Client: My target is a beta-hydroxyacyl-ACP dehydratase from Bacteroidota, or possibly one domain of it: MLTGDFFNIENLSQDNGSIKADIRLNAGHRIYSGHFPGMPVVPGVCQILIIKEVLCSCESDPALLSEAKVCKFINMMNPSDVSGLTCAITREELPGGGISFSGTLSDTNRTYLKIKGILRKENG

The starting design is a 65-residue minibinder: MEFDPKMTWEELNRAIDEFVEIFGDPDSENKEDLKSIMKMLIEEMKEDGMTPEQAYAVLFGLPIN

A model of the two together, with the target as the first chain:
Amino acid sequence: MLTGDFFNIENLSQDNGSIKADIRLNAGHRIYSGHFPGMPVVPGVCQILIIKEVLCSCESDPALLSEAKVCKFINMMNPSDVSGLTCAITREELPGGGISFSGTLSDTNRTYLKIKGILRKENG
Amino acid sequence: MEFDPKMTWEELNRAIDEFVEIFGDPDSENKEDLKSIMKMLIEEMKEDGMTPEQAYAVLFGLPIN
């Protein structure tokens, strides 16, 4: 899990299939010395995982990301330059027990990621 | 290290392997999850007609020149 290490969730709220969370990045995370020296960048895959973990924190059952489509552009995210990073998700239960969702990561001035995806429940 | 913005799918796979080694620390079982998610994203981006350079930018959060 990235929660509690790479980032923290603050001010989580839910309303009729809408989820909103304030995200606090750990700008001192060890990954930034290697990715990239002198130019810290939040990897796109980590941004996707932030959205997944926020959504999963609102679900009672464990779920796996089974489909994802990046819908729009990604602006480069420097963890020291974001101001008020917010995760916004809309979700809907699928007839087969999965969850369809759309998510964004943005701050007050720009959108970094727009994604649509599907979570499938882990059946053991 | 030099990078080439005109990347091939083979070079992208190598970049993914390096990232998984750094981020997916051996003390964690996150390596398999991370690798699986990145492979899934690659397949989706290929189906959407993205070039390896575009896929790299998405996965690693870099600007496209």

Where does it sit?

Consultant: Its three helices and a trailing loop cover a largely nonpolar site. Helix 1 lies near the target's Leu2 and Ile31, helix 2 runs past Val45 and Leu49 to the strand around Ser66, and helix 3 and the loop reach His35, Phe36 and Met76. All structures and effects here are predictions, with no binding measurements behind them.

Client: What does F19L do?

Consultant: Predicted affinity falls. The binder's Phe19, in helix 1, fits among the target's Ile31, His35, Pro43 and Val45. With leucine, no reliable pose emerges, perhaps because the smaller side chain underfills that space. The start remains the running best.

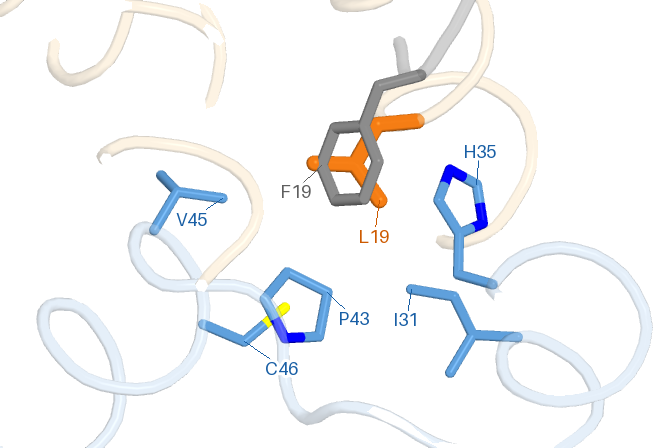
F19L beside the target's Ile31, His35, Pro43 and Val45, with the old side chain gray, the new one orange and target residues blue. The close-ups each come from a single predicted structure, whose polar contacts are dashed; only those that persist from model to model count as bonds in the text.

Client: And E44A?

Consultant: This design is inferior by the score. Glu44, in the binder's helix 2, lies near the target's Glu67, so alanine might be expected to relieve repulsion. Instead the binder's placement becomes uncertain, which the contacts don't explain.

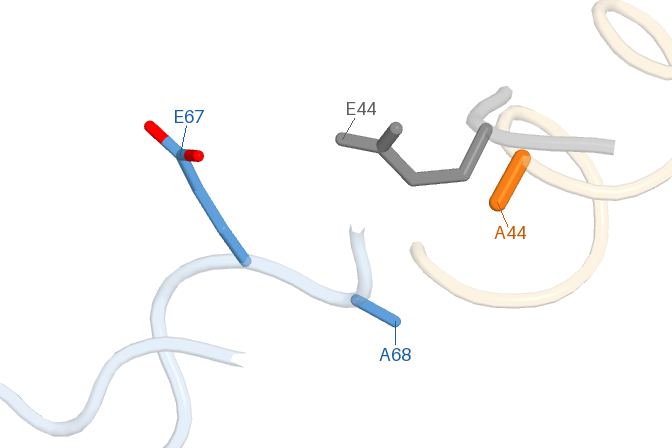
E44A with the target's Glu67 and Ala68.

Client: How about E44M with L59N?

Consultant: The modelled interface deteriorates, and the pose is unresolved. Methionine removes the same charge, while asparagine replaces a helix 3 leucine whose backbone hydrogen-bonds to the target's Gly44 and Val45. Those bonds need no particular side chain, but leucine may help position them. Either mutation could be responsible.

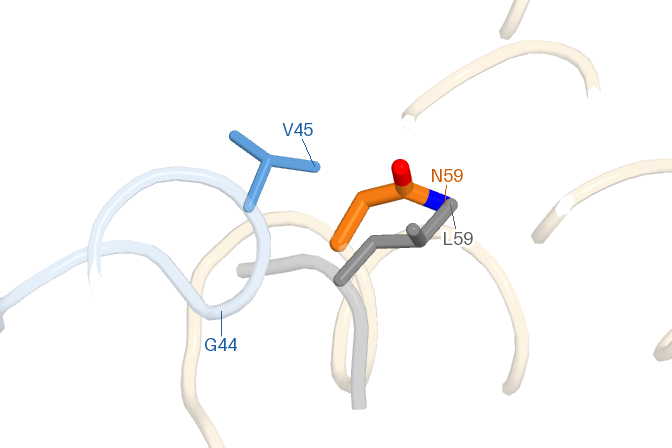
L59N with the target's Gly44 and Val45.

Client: What about F19H and L62H?

Consultant: Predicted affinity falls sharply, leaving no dependable pose. The binder's Phe19 occupies a mostly nonpolar hollow, and Leu62, in the trailing loop, rests on the target's Phe36. Histidine is more polar than either and may be costly to bury, though the effects can't be separated.

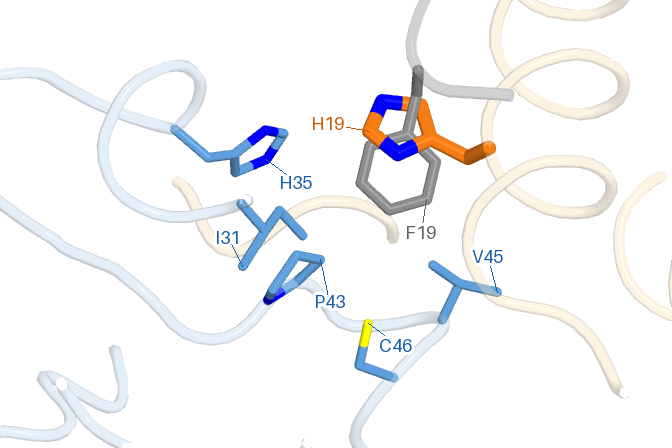
F19H among the target's Ile31, His35, Pro43 and Val45.

Client: How do F23Y and M40G fare?

Consultant: They are inferior by the score, with the binder's position in doubt. Phe23, in helix 1, nestles against the target's Leu2, Phe6, His29, Ile31 and Cys46, where a hydroxyl may fit poorly. Glycine removes Met40's cover of the target's Leu65 to Glu67 and could also loosen helix 2.

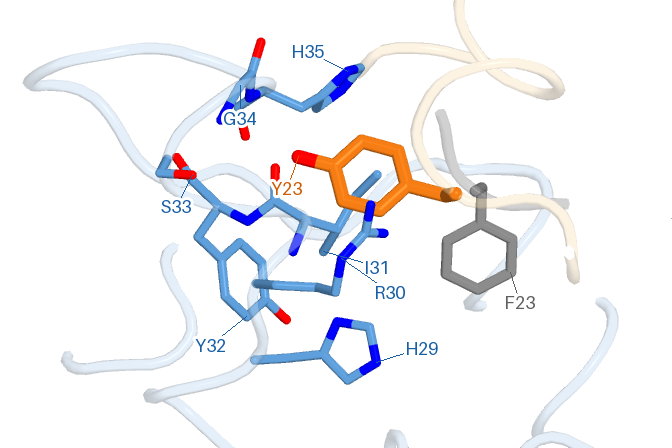
F23Y, laid onto the earlier design's pose, beside the target's His29 to His35.

Client: And L34E alone?

Consultant: The modelled interface deteriorates badly, and no convincing pose remains. Leu34, in helix 2, sits against the target's Val45. Glutamate probably forces a charge into that greasy contact. The running best is still the start.

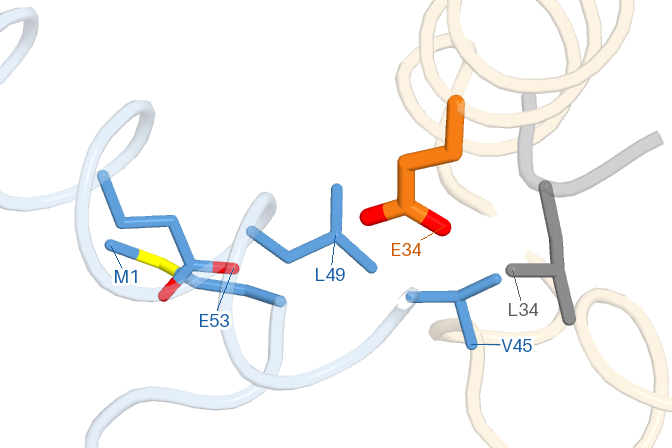
L34E near the target's Met1, Val45, Leu49 and Glu53.

Client: What happens with I22Y, D33E and M40I?

Consultant: Predicted affinity rises, and all three enter the running best. In helix 1, Tyr22 keeps isoleucine's contact with the target's Ile31 and adds Gly34, hydrogen-bonding to its backbone. In helix 2, Asp33 has no steady partner, but the longer Glu33 forms a salt bridge with the target's Lys52. Ile40 covers Ser66 and Glu67, though not Leu65 in this model. The new polar bonds plausibly help, but no mutation is isolated.

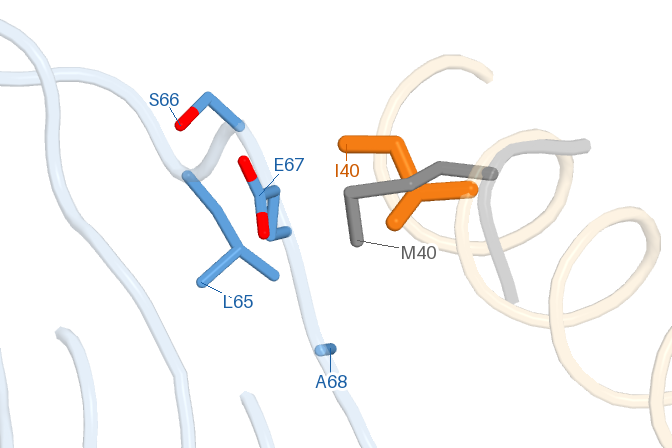
M40I against the target's Leu65, Ser66, Glu67 and Ala68.

Client: What does N30F do on that background?

Consultant: The modelled interface improves, so Phe30 is carried forward. Asn30, in helix 2, only grazes the target's Met1, whereas phenylalanine lies against Met1, Leu2 and Leu49. This mutation stands alone, and the likely benefit is burial of a nonpolar patch.

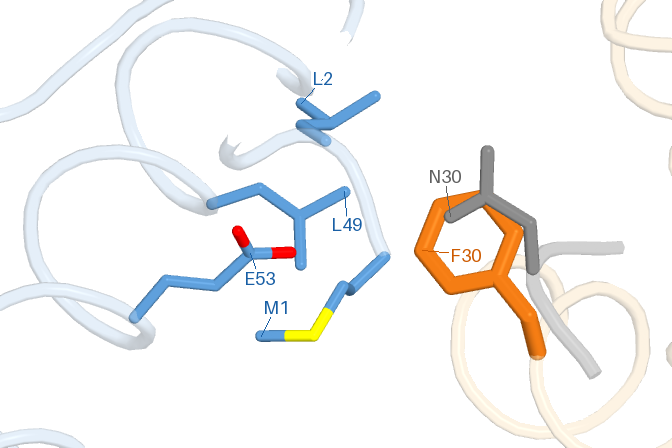
N30F with the target's Met1, Leu2, Leu49 and Glu53.

Client: How about E33K with M38W?

Consultant: That design is far inferior by the score and has no trustworthy pose. The binder's Glu33 pairs with the target's Lys52 and touches Leu64, so lysine would turn attraction into repulsion. Tryptophan may also be too bulky where Met38, in helix 2, meets the target's Val45.

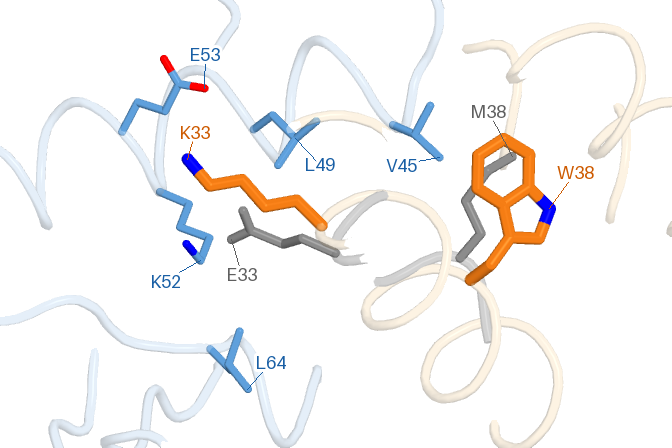
E33K and M38W near the target's Val45, Leu49, Lys52 and Leu64.

Client: And E33R, L62I and P63E?

Consultant: Predicted affinity falls steeply, again without a settled pose. Arginine likewise puts a positive charge opposite the target's Lys52. In the binder's loop, isoleucine reshapes the side chain that meets Phe36, and glutamate replaces a proline resting on Met76. Charge reversal is a shared suspect, but neither design tests it alone.

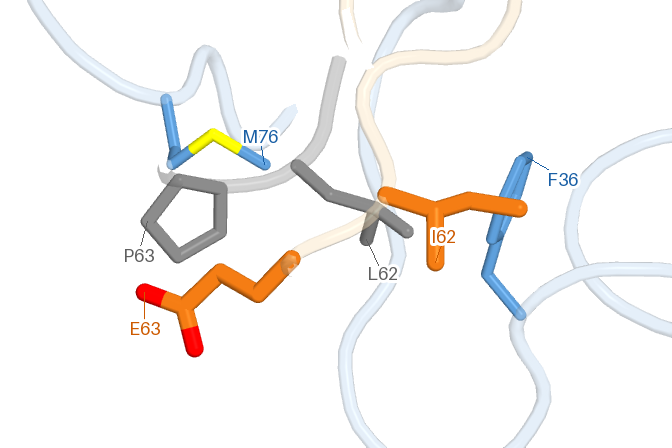
L62I and P63E beside the target's Phe36 and Met76.

Client: What about D25N, I37T, V58N and F60L?

Consultant: The design is superior by the score and becomes the running best. Asn25, in a loop, brushes the target's Met1, Asp5 and Arg30, where aspartate has no stable contact. Thr37, in helix 2, keeps Leu49 and trades Leu65 for Val45. In helix 3, Asn58 still meets Phe73, and Leu60 retains the packing and backbone hydrogen bond with His35.

Elsewhere, the binder's Glu33 gains Leu49 and Leu41 gains Val45, while Phe19 loses Ile31 and Asp48 loses its salt bridge to Lys69. The binder may be settling slightly differently, with no single cause evident.

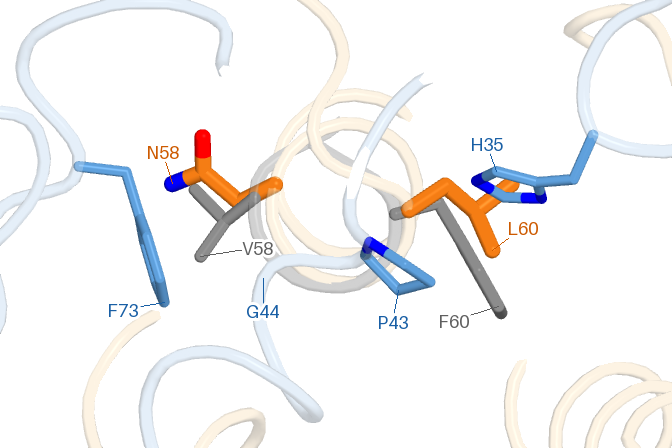
F60L and V58N with the target's His35, Pro43, Gly44 and Phe73.

Client: How do F23V, L62Y and P63V fare?

Consultant: The modelled interface deteriorates severely. The binder's Val23 keeps only Ile31, giving up the target's Leu2, Phe6 and His29 and a backbone hydrogen bond to Arg30. In the loop, Tyr62 adds Met76 to Phe36, and Val63 extends beyond Met76 to Ile74 and Asn75. Losing the ring at 23 is a plausible cost, though the loop mutations could contribute.

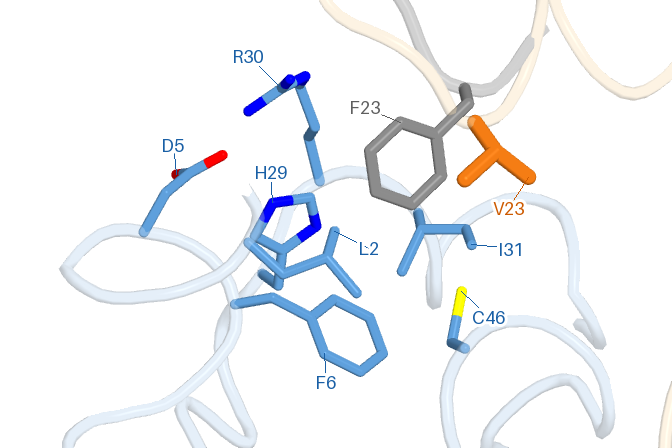
F23V among the target's Leu2, Phe6, His29, Arg30 and Ile31.

Client: And I40H with M45W?

Consultant: Predicted affinity falls. In helix 2, His40 hydrogen-bonds to the backbone of the target's Leu65 and Ser66, but packs only against Ser66, where isoleucine now spans Leu65 to Glu67. Trp45 leaves methionine's partner Phe73 for Ile48 and Cys71, and bonds to Ala68's backbone. Meanwhile the binder's Glu44 nears the like-charged Glu67, and Phe30 loses Leu49. The new bonds may come at the expense of the surrounding fit.

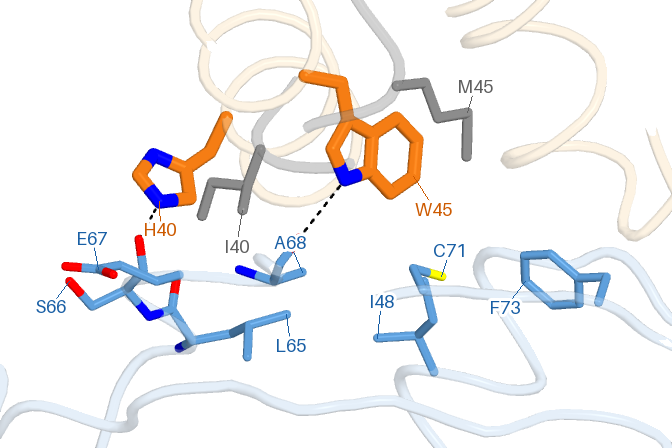
I40H and M45W near the target's Ile48, Leu65 to Ala68, Cys71 and Phe73.

Client: What about E44A together with P63V?

Consultant: Predicted affinity rises, and both join the running best. The binder's Glu44 touches the target's Ala68 and Lys69 here, and alanine keeps just Ala68. Val63 exchanges proline's Met76 contact for Phe73, Ile74 and Asn75, and Tyr22 gains a hydrogen bond to His35's backbone. Each mutation also appears in a poorer design, so their value seems to depend on context.

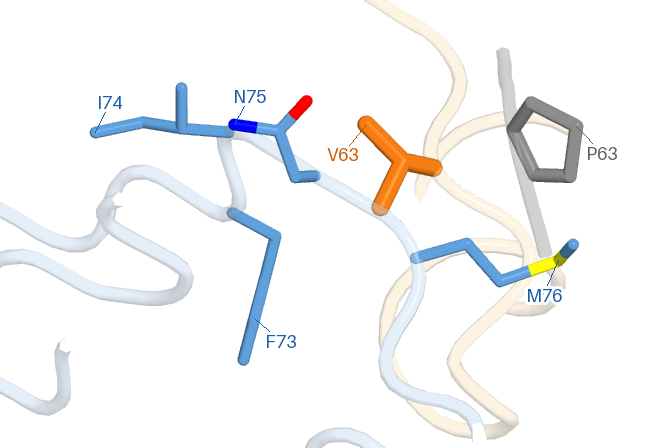
P63V with the target's Phe73, Ile74, Asn75 and Met76.

Client: What do F19L, F23V and L62Y do?

Consultant: The result is far inferior by the score. The binder's Leu19 loses phenylalanine's hold on the target's Pro43 and Val45, and Val23 again retains only Ile31. Tyr62 reaches Met76 as well as Phe36. Removing both rings probably hollows out helix 1's contact face, consistent with F19L alone.

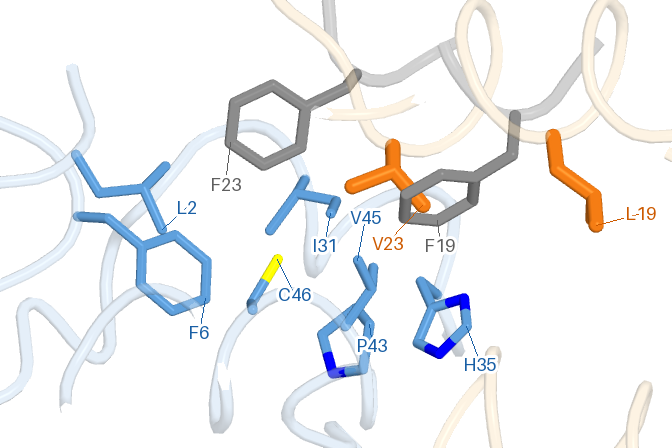
F23V and F19L near the target's Leu2, Phe6, Ile31, Pro43 and Val45.

Client: And F3V, K31A and L62Y?

Consultant: Predicted affinity falls a long way. Neither binder position 3, in the opening loop, nor 31, in helix 2, steadily touches the target before or after. Tyr62 again adds Met76, while Phe23 loses its backbone bond to Arg30. That hardly explains so large a drop. Tyrosine is suspect, since every design carrying it fares much worse, but the other mutations might disturb the binder's fold.

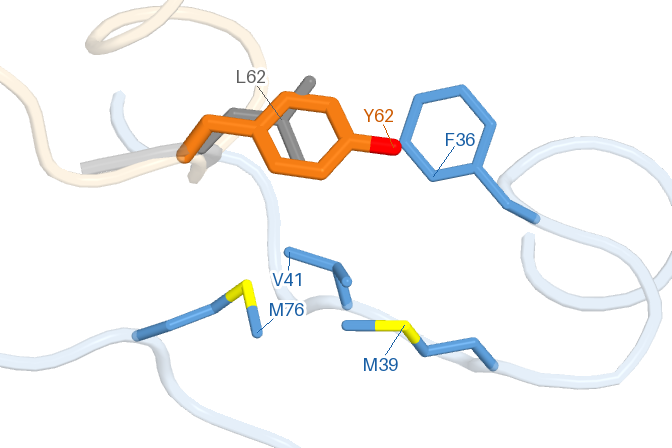
L62Y with the target's Phe36, Met39, Val41 and Met76.

Client: How about Y22T, G24M, A44Q and L60Q?

Consultant: The modelled interface deteriorates. The binder's Thr22 merely skims Ile31, losing tyrosine's hydrogen bonds to the backbone of the target's Ile31, Gly34 and His35. Met24, in a loop, leans on Arg30 more than glycine does, Gln44 keeps Ala68, and Gln60 keeps His35 while adding Phe36. Phe23 also loses His29, and Phe30 loses Leu49. Tyrosine's removal looks the likeliest cost, though it isn't isolated.

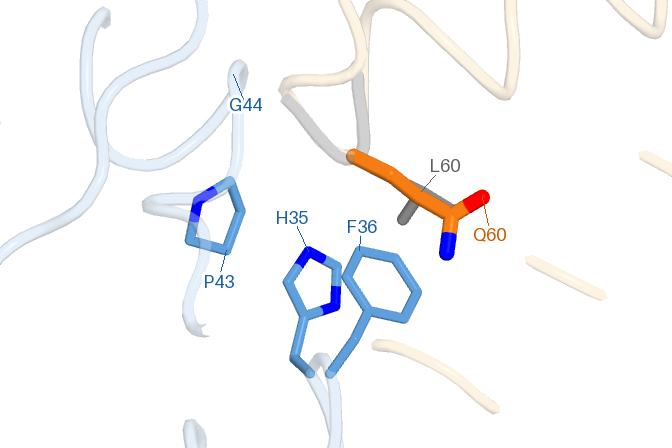
L60Q beside the target's His35, Phe36, Pro43 and Gly44.

Client: And F23V, E29R and L34V?

Consultant: They are inferior by the score. The binder's Val23 makes only glancing contact with the target's Arg30, Ile31 and Cys46. Val34 scarcely reaches Val45, which leucine covers, and Leu41 loses Val45 too. Position 29, in helix 2, has no steady partner either way. New backbone bonds from Tyr22 and Gly24 to Arg30 apparently can't offset the thinner packing.

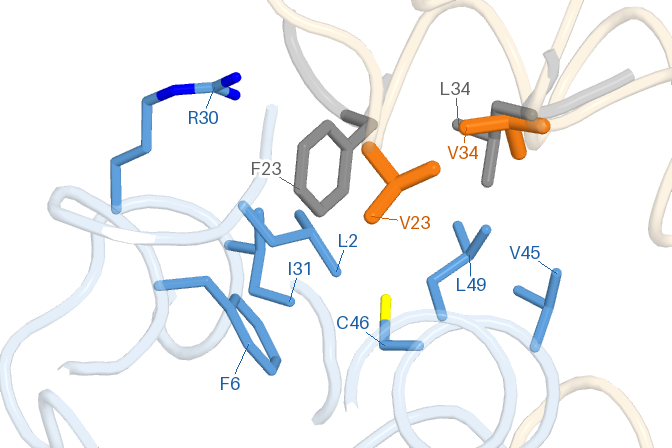
F23V and L34V near the target's Leu2, Phe6, Ile31, Val45 and Leu49.

Client: Which design is best overall?

Consultant: The running best reached with E44A and P63V, which also carries I22Y, D25N, N30F, D33E, I37T, M40I, V58N and F60L. It is far superior to the start by the score, with a confidently predicted interface: MEFDPKMTWEELNRAIDEFVEYFGNPDSEFKEELKSTMKILIEAMKEDGMTPEQAYANLLGLVIN

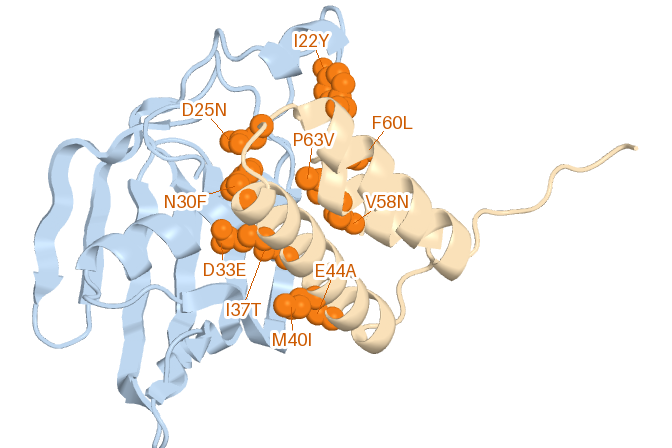
The whole final complex, with the target pale blue, the binder pale orange and side chains that differ from the start as orange spheres.

Client: So what does this target want from a binder?

Consultant: The predictions favor large nonpolar side chains at the centre. The binder's Phe19 covers the target's Pro43 and Val45, Phe23 covers Leu2, Phe6 and Ile31, Phe30 covers Met1, Leu2 and Leu49, and Leu34 joins Met38 and Leu41 around Val45. Single mutations support positions 19, 30 and 34, while the rest is inferred from combinations and contacts.

Around that core, they favor well-placed polar partners: tyrosine at 22 for the target's backbone near Gly34, glutamate at 33 for Lys52, and backbone hydrogen bonds from 59 to Gly44 and Val45 and from 60 to His35. Moderate nonpolar side chains suit the edges, with Ile40 along Leu65 to Glu67, Leu62 on Phe36 and Val63 near Phe73. Alanine at 44 depends on context.

They argue against shrinking 19 or 23, burying a charge at 34, placing a positive charge at 33 and, less certainly, replacing Leu62. Extra contacts alone are no guide, as several poorer designs gain them.